Designing a nanobody against YedF

The target is YedF, a bacterial sulfurtransferase-like selenium metabolism protein: MVMCGTDSLGSGDRELGGKLMTSFLRTLEEMGEELWQLVFVNSGVKLAIETSEVLDDLKRLERNGTTILVCGTCLTHFELLEKKQVGVTTNMLDIVTAMQLADKVINV

The starting binder is a nanobody: EVQLVESGGGQVETGGSLRLSCQASGSILSFRRVAWFRQRPGKEREFVATIKIKKNEPTYGSSVKGRFTISRDNAKSTVYLQMNSLKPEDTAVYYCYAGARGSFSWGQGTQVTVSS

Predicted starting complex, target first:
Amino acid sequence: MVMCGTDSLGSGDRELGGKLMTSFLRTLEEMGEELWQLVFVNSGVKLAIETSEVLDDLKRLERNGTTILVCGTCLTHFELLEKKQVGVTTNMLDIVTAMQLADKVINV
Amino acid sequence: EVQLVESGGGQVETGGSLRLSCQASGSILSFRRVAWFRQRPGKEREFVATIKIKKNEPTYGSSVKGRFTISRDNAKSTVYLQMNSLKPEDTAVYYCYAGARGSFSWGQGTQVTVSS
Repeated sequence: MVMCGTDSLGSGDRELGGKLMTSFLRTLEEMGEELWQLVFVNSGVKLAIETSEVLDDLKRLERNGTTILVCGTCLTHFELLEKKQVGVTTNMLDIVTAMQLADKVINV
Repeated sequence: EVQLVESGGGQVETGGSLRLSCQASGSILSFRRVAWFRQRPGKEREFVATIKIKKNEPTYGSSVKGRFTISRDNAKSTVYLQMNSLKPEDTAVYYCYAGARGSFSWGQGTQVTVSS
């Protein structure tokens, strides 16, 4: 499981962090079948919306069988619920369940 | 979409046994893992046991290890939870969970009540 807690990889320069997150998500495709779940919470849910630079990359991951979980409470907070274009809108019970059952959780 | 139906719940005395069943609407061979969770009165849902379907590899929560056994029957598309040496604190609604590539599902739950 990979969990994205923000739309920026690392803290510091926001523009650089955005570019790093894009590069990271594009590189995840190399994990192939070992990537079962990709989770977006907090500002990370912005990566799953219609204006996201990585939307096509995420759609490819989903088509290839990765389960993409997007925090519904987070989408509602940012007024993005109607703008999500990839993944399953879900809740914290499902996210925590996925974390408990994962062999490894990579938090970025 | 895979549907999960739990059964086998009921009332039993302390020290008794029950076997829960989780039947899937399709083959369980496509699942990465199946798990049992429970929700005790006034508590959050908690992990009980899980099985990796391909490896047939079980893992247990500390409060049930040695007393509960999770198993699978591929031909019946069913996962079981054998619960032995039951205690009043095992009283809960038991939920089945299945994780597959690209999807996941919860059952609706089955009540287990252990009387003193």

Numbering runs sequentially along each chain, and residues are the binder's unless marked as the target's. Nothing here is measured: every structure and every effect on binding is a model's prediction.

The site has two main parts. A helical patch bearing target Leu93, Asp94, Thr97 and Leu101 meets framework side chains and residues from the binding loops (CDRs), including Ala35 and Tyr97. Target strands and loops around Trp36, Gly65 and Thr67 meet CDR1 and CDR3.

1. Tyrosine in place of Arg33, with threonine in place of Tyr97, sharply lowers predicted affinity. At the start, Arg33 in CDR1 lies against target Leu101 and hydrogen-bonds to its backbone, while Tyr97 in CDR3 covers target Thr97 and Leu101. The mutant cannot be placed reliably on the target, and the effects of its edits cannot be separated.

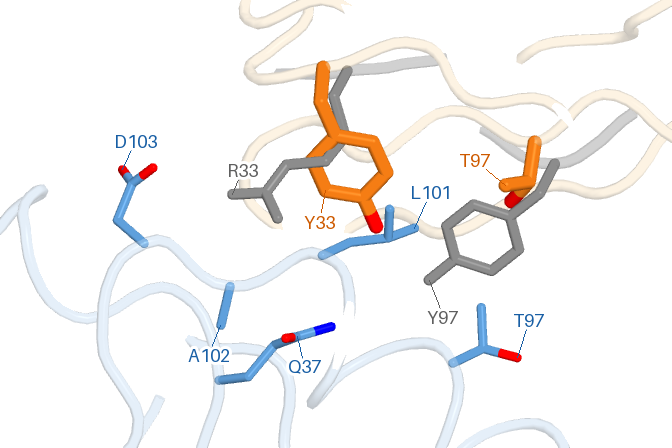
Tyrosine in place of Arg33 and threonine in place of Tyr97, with old side chains gray, new ones orange, and target residues including Thr97 and Leu101 blue. Here and below, any dashes link polar atoms that lie close in one sampled model; the description keeps to bonds found in a majority of the models.

2. Putting leucine in place of Tyr97 should make binding much weaker. Leucine is hydrophobic too, yet no dependable bound arrangement emerges. Covering target Thr97 and Leu101 may take tyrosine's broad, flat ring.

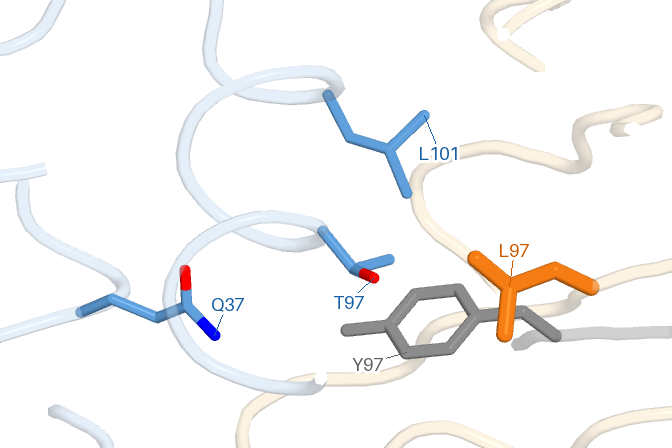
Leucine in place of Tyr97, with target Gln37, Thr97 and Leu101.

3. With serine in place of Arg101, the modelled complex seems more loosely bound. This CDR3 arginine hydrogen-bonds to the target backbone at Glu33, Leu35 and Asn64 and rests against target Trp36. Serine is probably too short to span these, though the mutant's own contacts are uncertain.

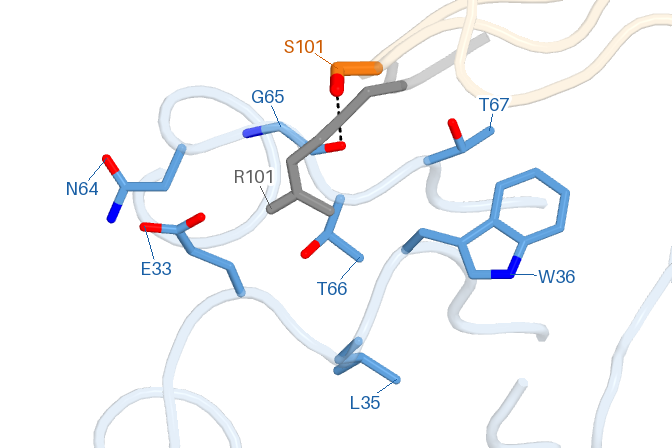
Serine in place of Arg101, with target Glu33, Leu35, Trp36 and Asn64.

4. For arginine in place of Gly102, predicted binding moves downward. The glycine's backbone hydrogen-bonds to target Thr67 and to the backbone of target Gly65. The mutant's placement is unclear, but such a close approach by CDR3 plausibly leaves little room for a side chain.

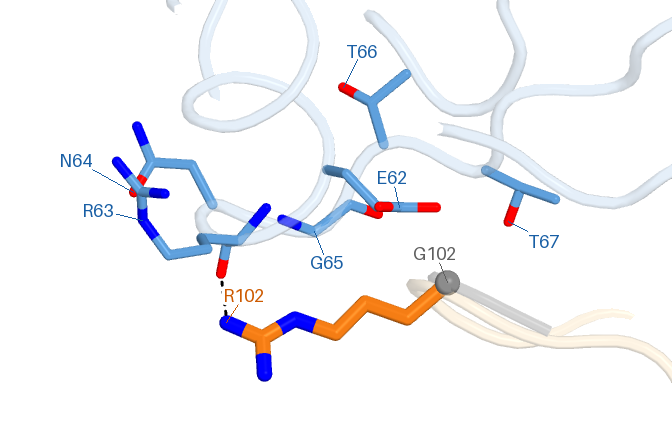
Arginine in place of Gly102, with target Gly65 and Thr67.

5. Glutamine in place of Arg33 raises predicted affinity. It keeps the hydrogen bond to the backbone of target Leu101 while giving up the packing against that residue. A shorter, neutral donor may fit more easily beside the positive Arg32. This mutant becomes the best design so far.

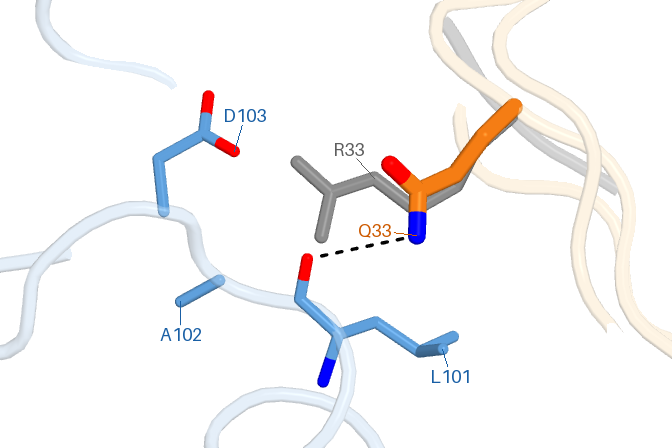
Glutamine in place of Arg33, with target Leu101, Ala102 and Asp103.

6. Adding leucine in place of Gly99 should make binding tighter. The CDR3 glycine only grazes target Trp36, whereas leucine settles against target Trp36 and Gln37, probably filling unused space with nonpolar surface. Framework Trp106 also picks up contact with target Leu93. The edit is carried forward alongside Gln33.

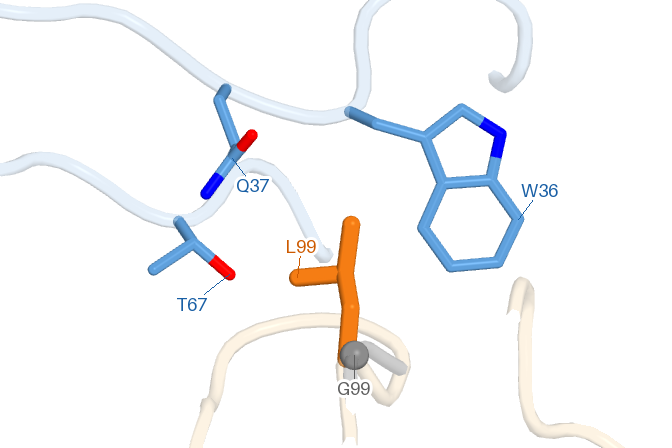
Leucine in place of Gly99, with target Trp36, Gln37 and Thr67.

7. With serine in place of Leu29 and leucine in place of Phe31, the modelled complex seems more tightly bound. Neither new CDR1 residue holds a lasting target contact, and of the old pair only Phe31 brushes target Trp36. Nearby, Arg32 moves its salt bridge from target Asp103 to target Glu33 and gains hydrogen bonds to the target backbone at Glu33 and Gly65. Arg101 loses its hydrogen bond and packing with target Glu33. The benefit may come from reshaping the loop, though neither edit can be credited alone. Both are kept.

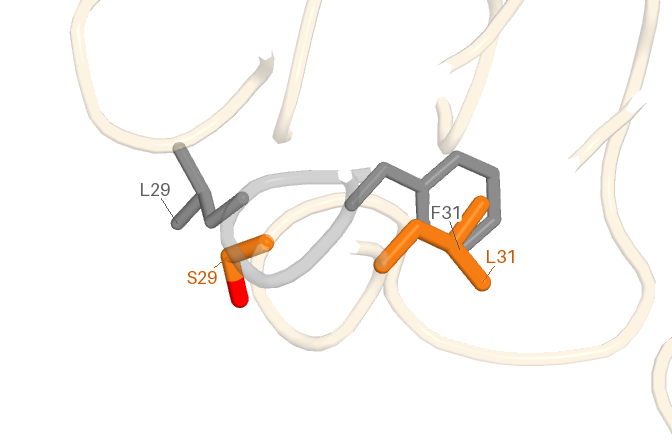
Serine in place of Leu29 and leucine in place of Phe31, with no target residue near enough to draw.

8. For methionine in place of Tyr97 and tyrosine in place of Phe104, predicted binding falls steeply. In the best design so far, Phe104 in CDR3 sits against target Leu69, Val88 and Asp94. The mutant yields no trustworthy arrangement. Losing the Tyr97 ring could be enough, as mutant 2 suggests, so the added hydroxyl at 104 cannot be judged.

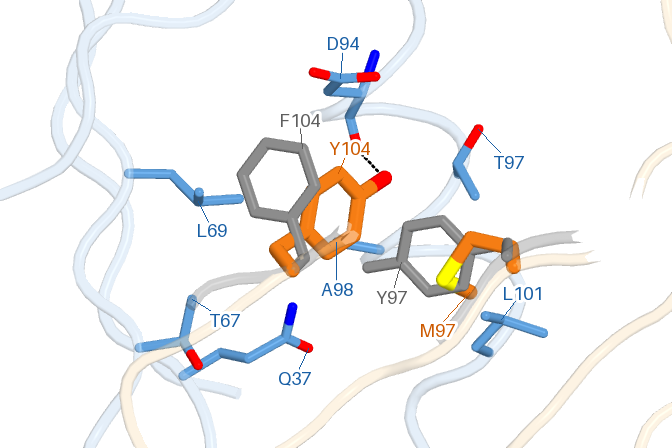
Methionine in place of Tyr97 and tyrosine in place of Phe104, with target Leu69, Asp94, Thr97 and Leu101.

9. Aspartate in place of Leu99 greatly lowers computed affinity. Leucine now touches target Trp36, Gln37 and Thr67, while aspartate only skims Gln37. Arg32 also loses its salt bridge to target Glu33. Together with the glycine comparison, this suggests that position 99 needs nonpolar bulk, which avoids the cost of stripping water from a charge.

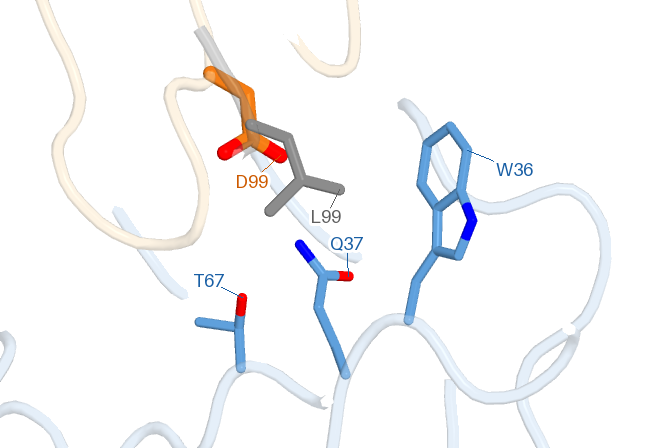
Aspartate in place of Leu99, with target Trp36, Gln37 and Thr67.

10. Introducing histidine in place of Arg32 should weaken binding. Histidine stays against target Trp36 but lacks arginine's salt bridge and its hydrogen bonds to the target backbone. Arg101 gains contacts with target Glu33 and Trp36, apparently without making up the loss.

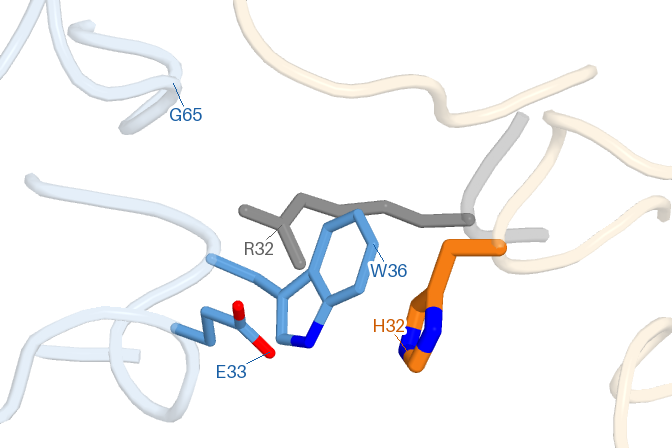
Histidine in place of Arg32, with target Glu33, Trp36 and Gly65.

11. With arginine in place of Gly102, now on the updated design, the modelled complex seems far more loosely bound. The arginine reaches target Arg63 and hydrogen-bonds to its backbone, but glycine's bonds to target Gly65 and Thr67 disappear, as does the bond from Ser103 to target Thr67. Although Arg101 takes up a bond to that threonine, the loop's fit appears disrupted.

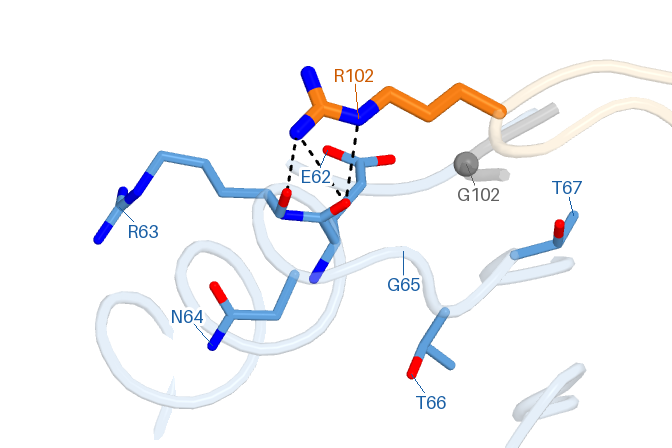
Arginine in place of Gly102, with target Arg63, Gly65 and Thr67.

12. Valine in place of Gln33, with glutamine in place of Tyr97, strongly reduces predicted affinity. In the best design so far, Gln33 leans on target Trp36 and Tyr97 still covers the target helix. The mutant's contacts cannot be read reliably. Loss of the ring is again a likely contributor, and valine's share is unknown.

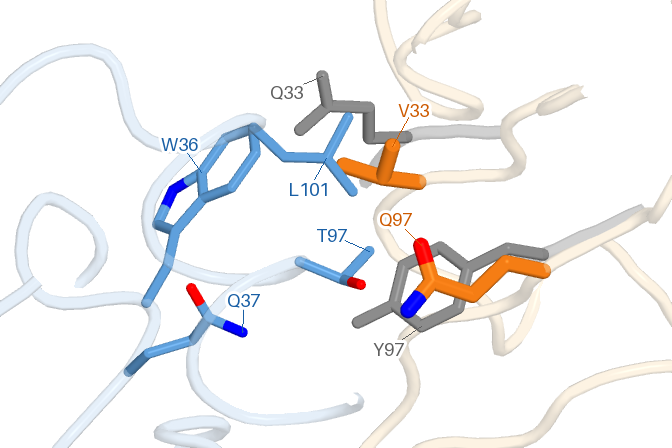
Valine in place of Gln33 and glutamine in place of Tyr97, with target Trp36, Thr97 and Leu101.

13. Putting isoleucine in place of Ala35 should make binding much weaker. Ala35 meets target Leu101, as do Phe37, Phe47, Thr50 and Tyr97. No convincing complex emerges, perhaps because the branched side chain crowds an already snug pocket.

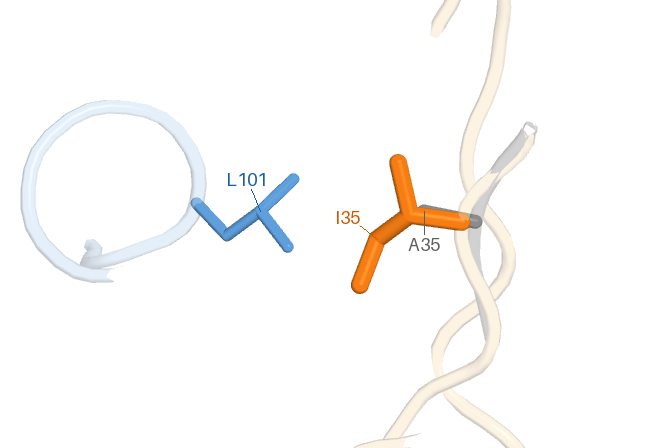
Isoleucine in place of Ala35, laid onto the earlier design's pose, with target Leu101.

14. With phenylalanine in place of Ala35, the modelled complex seems much more loosely bound. Its geometry is again uncertain. Two differently shaped hydrophobic residues faring alike suggests that alanine's small size is what makes room for target Leu101.

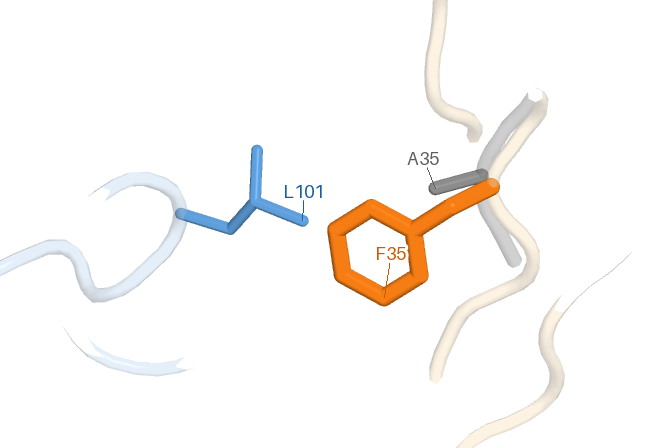
Phenylalanine in place of Ala35, with target Leu101.

15. For arginine in place of Gln33, restoring the starting residue, predicted binding goes down. Arginine trades glutamine's contact with target Trp36 for packing and a hydrogen bond at target Leu101, plus a salt bridge to target Asp103. Arg32 also turns to that aspartate, abandoning target Glu33 and Gly65. The extra contacts at one position seem to cost its neighbour more valuable ones.

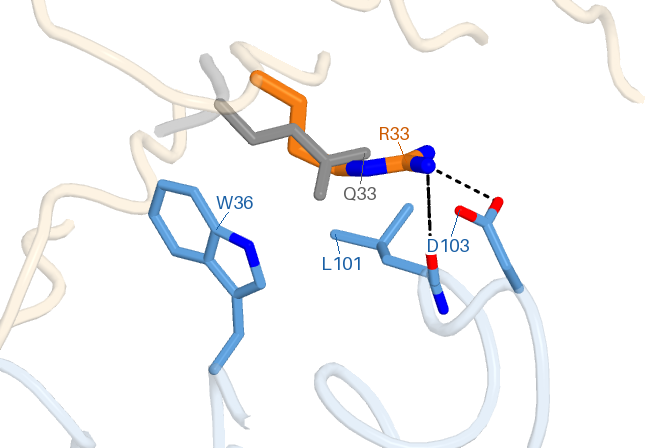
Arginine in place of Gln33, with target Trp36, Leu101 and Asp103.

16. Phenylalanine in place of Arg32 lowers predicted affinity by a wide margin. The ring meets target Trp36 but cannot reproduce arginine's polar bonds to target Glu33 and Gly65. As with histidine, Gln33 and Lys52 lose target Trp36, and Leu99 loses target Thr67. Packing alone appears insufficient here.

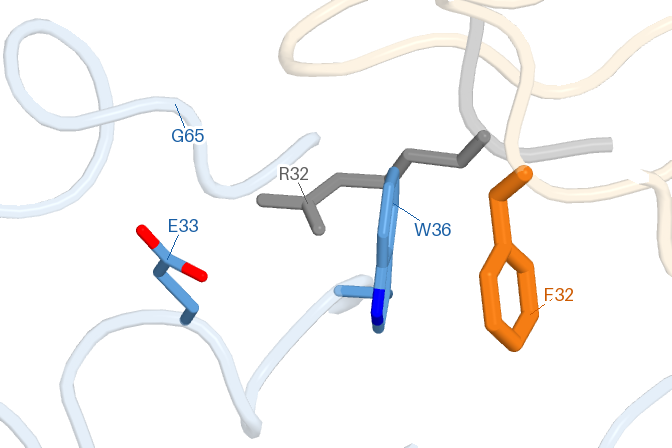
Phenylalanine in place of Arg32, with target Glu33, Trp36 and Gly65.

The best design overall is mutant 7, predicted to bind far better than the start. It carries serine in place of Leu29, leucine in place of Phe31, glutamine in place of Arg33 and leucine in place of Gly99.

Its sequence is: EVQLVESGGGQVETGGSLRLSCQASGSISSLRQVAWFRQRPGKEREFVATIKIKKNEPTYGSSVKGRFTISRDNAKSTVYLQMNSLKPEDTAVYYCYALARGSFSWGQGTQVTVSS

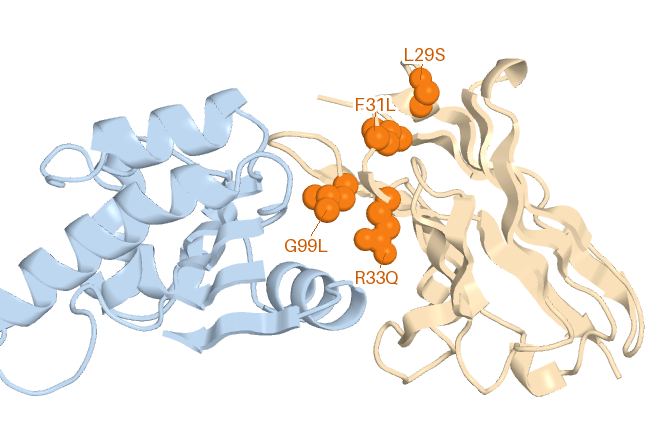
The final complex, with the target pale blue, the binder pale orange and side chains that differ from the start as orange spheres.

At the target's helical patch, the predictions favor a close-fitting pocket around its Leu101, with aromatic Tyr97 and small Ala35. Phe37, Phe47, Phe104 and Trp106 add aromatic contacts, though none is tested alone. Around target Trp36, they favor nonpolar leucine at 99, neutral glutamine at 33, and long, positive arginines at 32 and 101 that reach target Glu33, with the Ser29 and Leu31 pair possibly helping to position Arg32. Glycine is preferred at 102, where the CDR3 backbone bonds to target Gly65 and Thr67. The predictions argue against enlarging 35 or 102, removing the ring at 97, placing aspartate at 99, shortening Arg101 to serine, or exchanging Arg32 for a ring.